# A minibinder at a strand edge of a DUF4258 protein

The target, a DUF4258 domain-containing protein from Myxococcia: MDVTQPLKPPDARRLIGAILATGLVLLSDHAVKEMEKDDLDMGDALNVLRAGIVREPEWENGEWRYHVETPRMTFVIALESEATLVIVTAWRKKP

The starting minibinder, 89 residues long: MKIIKVNLDKPDSEKSDKNLKEAYKEAGKILEKEDEVYILEKYKDGYKIAALSKFDGSLVQKNRFPGLFKTEEEAMKALKKYEEEELNQ

Co-folded model of the target and the binder:
Amino acid sequence: MDVTQPLKPPDARRLIGAILATGLVLLSDHAVKEMEKDDLDMGDALNVLRAGIVREPEWENGEWRYHVETPRMTFVIALESEATLVIVTAWRKKP
Amino acid sequence: MKIIKVNLDKPDSEKSDKNLKEAYKEAGKILEKEDEVYILEKYKDGYKIAALSKFDGSLVQKNRFPGLFKTEEEAMKALKKYEEEELNQ
Repeated sequence: MDVTQPLKPPDARRLIGAILATGLVLLSDHAVKEMEKDDLDMGDALNVLRAGIVREPEWENGEWRYHVETPRMTFVIALESEATLVIVTAWRKKP
Repeated sequence: MKIIKVNLDKPDSEKSDKNLKEAYKEAGKILEKEDEVYILEKYKDGYKIAALSKFDGSLVQKNRFPGLFKTEEEAMKALKKYEEEELNQ
């Protein structure tokens, strides 16, 4: 699967699941700070990445990024390779 | 502190991919007993440190040691400083 091109949501969903099972999740410094601000932890991140809705990719800061979300939370990731994803930022959705 | 050394001089090669996958497998075994393991990654132009832990069955890397160290000695110094300041009392 070519991760240098944007993946449609079903393909991104499948790749995220594979990376969570056998790959590496990289947590960026920015994501750490944003998660602390909104009282989100790695349990929240992994739950959302496993079960959340994957949106259409968006081109941001020179790479394709994916919003993965539930009604309460959004995690933004980049798919760096078939074996690695980066959590870029996250927030709680306001009621 | 547990440290795995890995050679990634050619990061897009089959050998570097194999070396990294073997390092992740070894890290997984160490993390059965340790909270964190550190991978000292040798590149052609320097060294990086990856701090790995396991959470809910997934390997998670935090960006605890950003940047590239010009020598192994500089990388090990950063690890030793971290160990003394944050891990040991």

The site centres on the target strand from Leu24 to Leu27, which pairs with the binder's fourth strand through backbone hydrogen bonds. Alongside it, the target presents a helical surface formed by Met42, Gly43, Leu46 and Arg50. All structures and outcomes here are computed, not measured, and real binding may differ.

## Lys5Ile and Val60Ala

Binder Lys5, in the first strand, has no stable target contact; Val60, in the fourth, rests against target Met42. The predicted binding outlook for this mutant is negative. No reliable complex emerges, possibly because alanine covers less of Met42, though either mutation could be responsible.

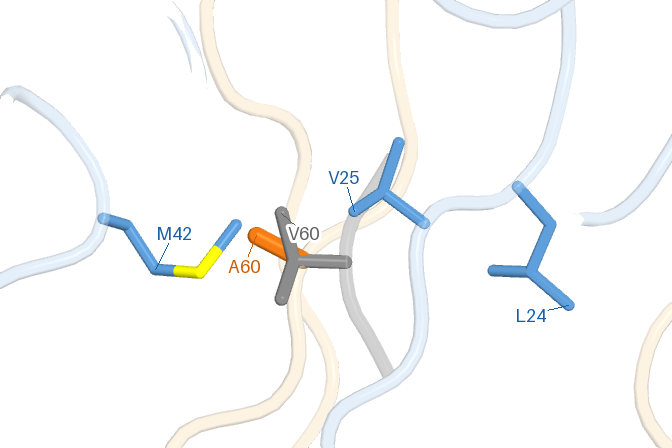
Val60Ala near target Leu24, Val25 and Met42, with the old side chain gray, the new one orange and the target blue. These views use one predicted model apiece and draw its polar contacts as dashes; the discussion ignores those that don't recur across predictions.

## Phe55Lys and Lys62Leu

Binder Phe55, in the third strand, covers target Met42, Gly43 and Leu46, while Lys62 grazes target Leu27. The mutant is predicted to lose affinity. Its placement is uncertain, and a charged lysine may suit that nonpolar patch poorly.

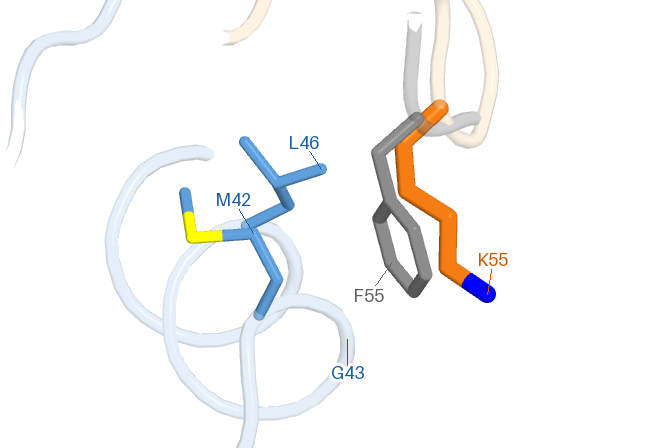
Phe55Lys beside target Met42, Gly43 and Leu46.

## Tyr24Phe

Tyr24, in the binder's first helix, lies against target Leu24. With this mutation, modelled binding should persist about unchanged. Phenylalanine touches target Gly23 and Leu24, suggesting that the hydroxyl is dispensable. The starting sequence remains the best design so far.

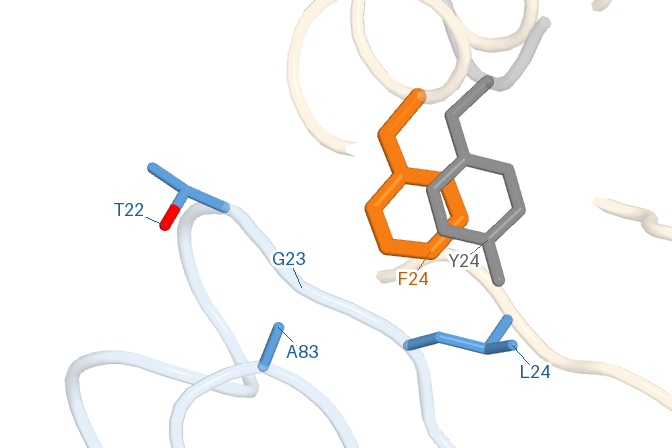
Tyr24Phe beside target Gly23, Leu24 and Ala83.

## Asn63Gly

Binder Asn63, in the loop after the fourth strand, hydrogen-bonds to target Asp29. In the model, the mutation greatly boosts affinity, giving a new best design so far.

Gly63 makes a backbone hydrogen bond with target Leu27. Elsewhere, binder Lys21 reaches target Ala83, and binder Tyr24 meets target Gly23 and hydrogen-bonds to Thr84. Glycine allows backbone angles that other residues resist, which probably lets the strand pairing extend.

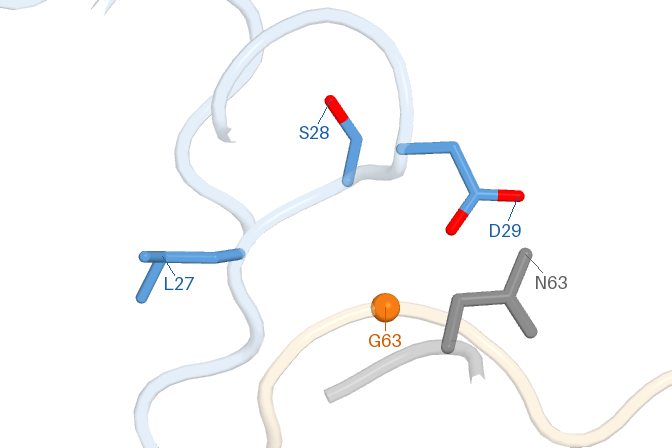
Asn63Gly beside target Leu27, Ser28 and Asp29.

## Gln61Met and Arg64Gln

Binder Gln61 pairs with the backbone of target Val25 and Leu27 and lies across Leu24 and Leu26. Binder Arg64 also touches Leu26 and forms a salt bridge with target Glu80. For predicted binding, the mutations are strongly detrimental. No dependable complex results; losing the charge opposite Glu80 may contribute, but neither change is tested alone.

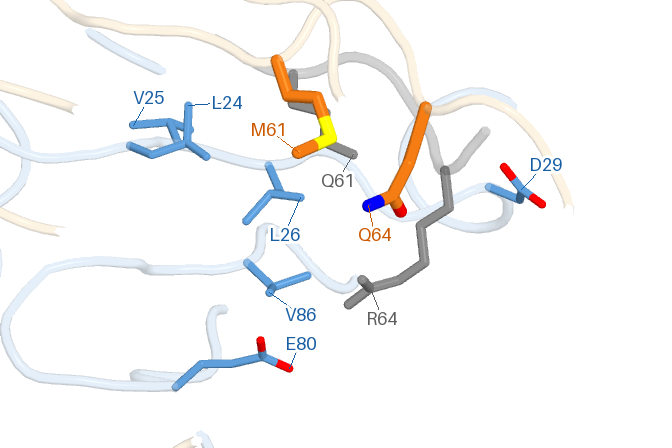
Gln61Met and Arg64Gln near target Leu24, Leu26 and Glu80.

## Asp12Asn, Tyr24Phe and Lys33Glu

Binder Asp12, in a loop, and Lys33, in the first helix, lack lasting target contacts. Tyr24 touches target Gly23, Leu24 and Ala83 and hydrogen-bonds to Thr84. The computed outlook is positive, and this becomes the best design so far.

Phe24 keeps the packing without the hydrogen bond, Asn12 brushes target Glu80, and Glu33 stays out of contact. Binder Lys21 leaves Ala83. Removing a negative charge near Glu80 may help, but the credit cannot be assigned.

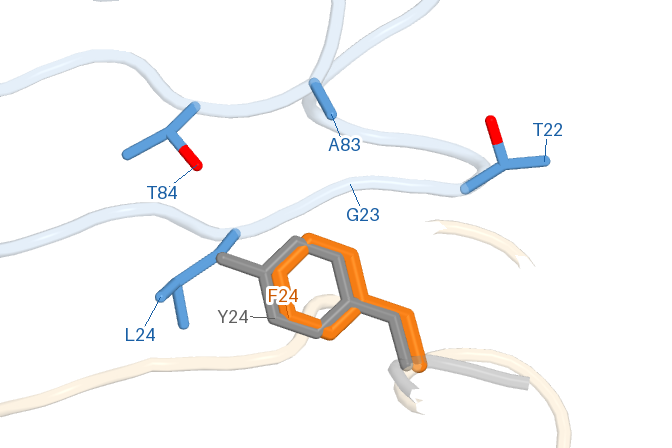
Tyr24Phe near target Gly23, Leu24, Ala83 and Thr84.

## Leu59Val and Lys62Ile

In the binder's fourth strand, Leu59 leans on target Leu24 and pairs with the Val25 backbone; Lys62 just reaches target Leu27. The mutant is predicted to lose much of its affinity. It has no clear binding position, perhaps because valine reaches Leu24 less well.

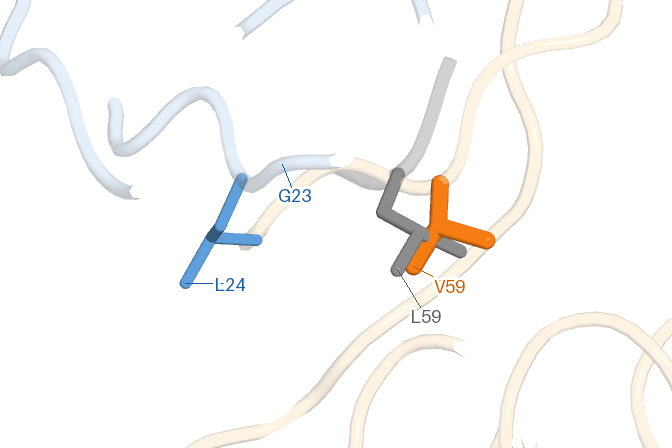
Leu59Val, overlaid on the earlier pose, near target Gly23 and Leu24.

## Asn12Asp, Phe24Met and Phe55Thr

Binder Asn12 skims target Glu80, Phe24 contacts target Gly23, Leu24 and Ala83, and Phe55 covers the target's helical patch. With these mutations, modelled binding should weaken sharply. The geometry is unresolved, and both the lost aromatic rings and the restored charge are plausible causes.

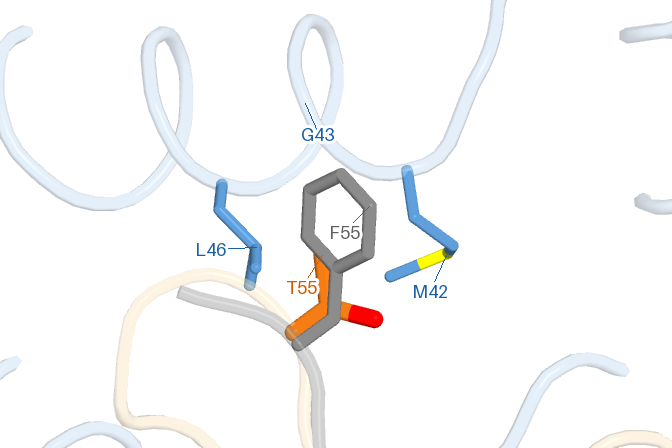
Phe55Thr beside target Met42, Gly43 and Leu46.

## Asp56Val

Binder loop residue Asp56 holds target Arg50 through a backbone hydrogen bond and a salt bridge. According to the model, the mutation greatly lowers affinity. No trustworthy complex is found. Valine cannot pair with arginine's charge and may also fit the loop poorly.

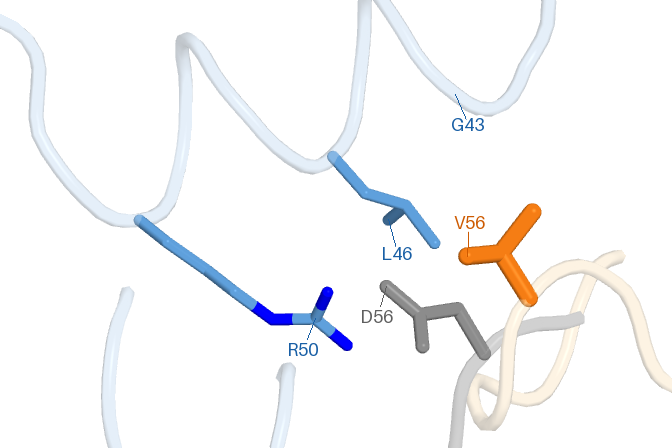
Asp56Val, overlaid on the earlier pose, near target Gly43, Leu46 and Arg50.

## Phe24Tyr and Gly63Asn

Binder Phe24 sits against target Gly23, Leu24 and Ala83, and Gly63 bonds to the target's Leu27 backbone. Restoring both starting residues is highly detrimental to predicted binding.

Tyr24 retains only target Leu24, and Asn63 touches target Asp29 instead of Leu27. Binder Asp56 and Arg64 lose their salt bridges, and Arg64 leaves target Leu26. Since the aromatic exchange alone is about neutral, losing glycine is the likelier cause.

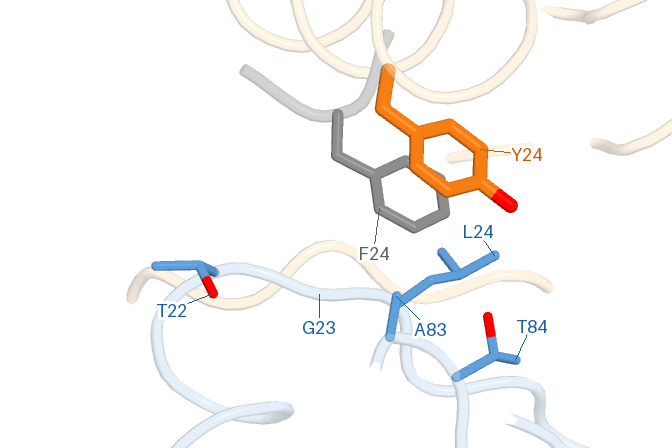
Phe24Tyr near target Gly23, Leu24, Ala83 and Thr84.

## Leu52Arg, Leu59Lys and Val60Ile

Binder Leu52, in the third strand, joins Leu59 against target Leu24, while Val60 meets target Met42. The predicted outlook is strongly negative. The mutant cannot be placed reliably, plausibly because it brings positive charges into a hydrophobic cluster.

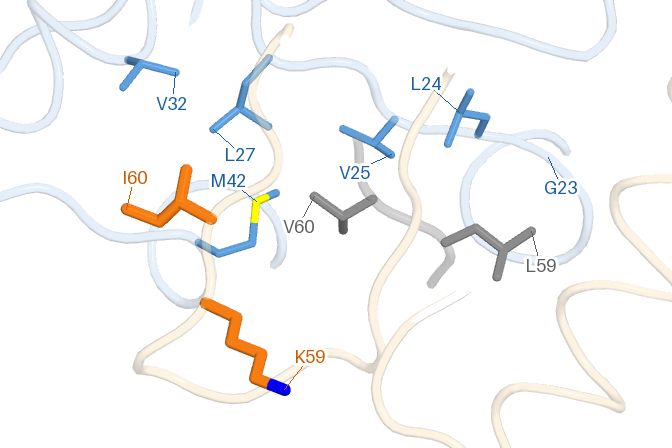
Val60Ile and Leu59Lys, overlaid on the earlier pose, near target Leu24, Val25 and Met42.

## Leu59Ile, Val60Ala and Arg64Pro

Binder Leu59 and Val60 touch target Leu24 and Met42 respectively; Arg64 engages target Leu26, Glu80 and, by a backbone hydrogen bond, Asp29. The mutant suffers a large loss of computed affinity. Its contacts are uncertain. Proline removes a charge and a backbone hydrogen-bond donor, which may compound altered strand packing.

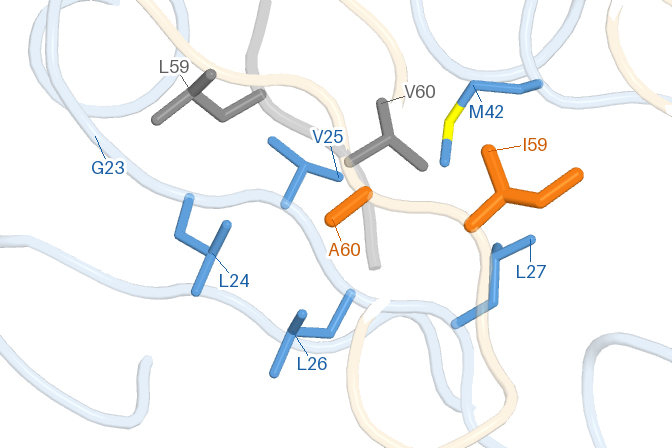
Val60Ala and Leu59Ile near target Leu24, Val25 and Met42.

## Asp17Asn and Ser58Thr

Binder Asp17, in the first helix, has no regular target partner. Ser58, in the fourth strand, touches target Leu46 and hydrogen-bonds to Arg50 and the Leu20 backbone. With these mutations, modelled binding should strengthen, making this the best design so far.

Thr58 keeps the Leu20 bond, loses that to Arg50, and nestles against target Leu20, Val25 and Leu46. Asn17 lightly touches target Glu82. The added methyl group may improve packing, and asparagine may ease charge repulsion; their shares are unknown.

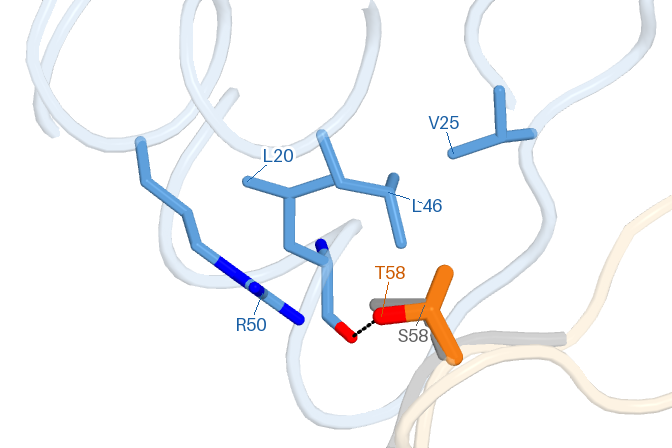
Ser58Thr among target Leu20, Val25, Leu46 and Arg50.

## Leu52Met and Leu59Phe

Both binder leucines press against target Leu24. In the model, replacing them lowers affinity steeply. No convincing arrangement appears, suggesting that the longer or bulkier side chains crowd this cluster.

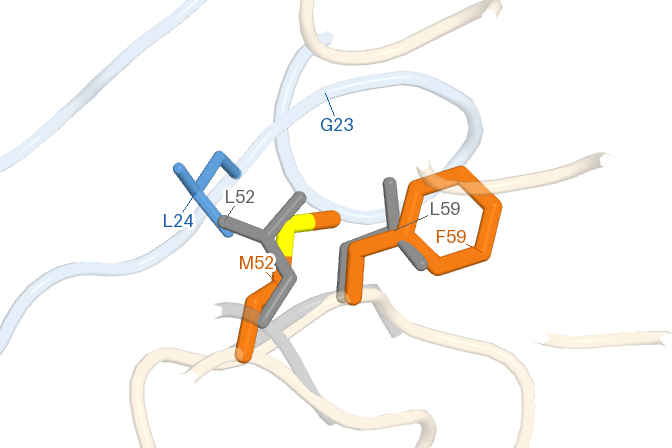
Leu59Phe and Leu52Met near target Gly23 and Leu24.

## Tyr38Phe

Tyr38, in the binder's second strand, makes no sustained target contact. For predicted binding, the mutation is about neutral, and it is not kept. Phe38 likewise stays off the interface, which probably explains the result.

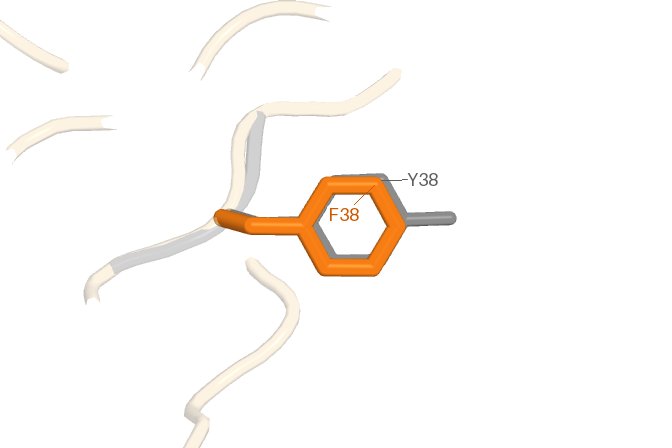
Tyr38Phe, with no target residue close enough to show.

## Phe24Leu, Leu52Val and Val60His

Binder Phe24 touches target Gly23, Leu24 and Ala83; Leu52 meets target Leu24, and Val60 target Met42. The computed outlook is roughly neutral, and the mutations are not carried forward.

The new side chains retain these contacts except Ala83. Binder Thr58 trades target Val25 for a hydrogen bond to Arg50. Binder Gln61 leaves target Leu24 and replaces its backbone pairing with Leu27 by another hydrogen bond to that backbone. These adjustments may offset one another.

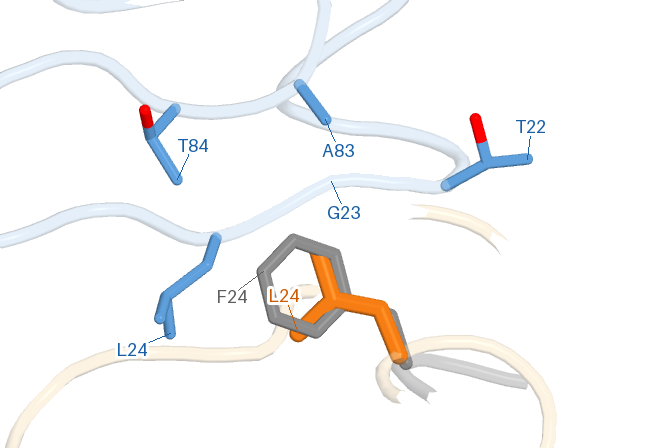
Binder Phe24Leu near target Gly23, Leu24 and Ala83.

## The final design and what the target favors

The best design overall carries Asp12Asn, Asp17Asn, Tyr24Phe, Lys33Glu, Ser58Thr and Asn63Gly: MKIIKVNLDKPNSEKSNKNLKEAFKEAGKILEEEDEVYILEKYKDGYKIAALSKFDGTLVQKGRFPGLFKTEEEAMKALKKYEEEELNQ

It is predicted to bind far better than the start. In its confidently modelled interface, binder Asn12 touches target Ser81, and binder Lys21 forms a salt bridge with target Glu82.

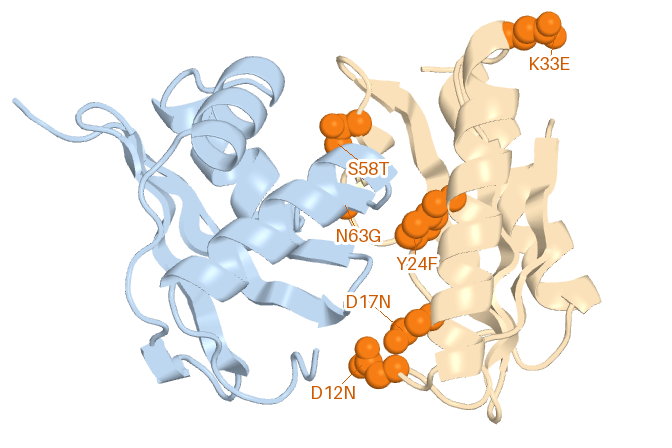
The final complex, with the target pale blue, the binder pale orange and side chains changed from the start as orange spheres.

The predictions favor backbone pairing from binder positions 59, 61 and 63 to target Val25 and Leu27, with glycine at 63 the clearest single gain. Around this they favor nonpolar packing: binder Phe55 on the helical patch, Thr58 by target Leu20, and Leu59 against target Leu24. Every mutant replacing Phe55 or Leu59 fares worse, although each carries other changes. Binder positions 24, 52 and 60 allow some variation where packing survives.

At the margins, the predictions favor complementary charges: binder Asp56 opposite target Arg50, Arg64 opposite target Glu80, and perhaps neutral rather than acidic residues at binder positions 12 and 17. They argue against breaking those salt bridges, placing charges on the nonpolar patches, or restricting the backbone where the paired strand ends.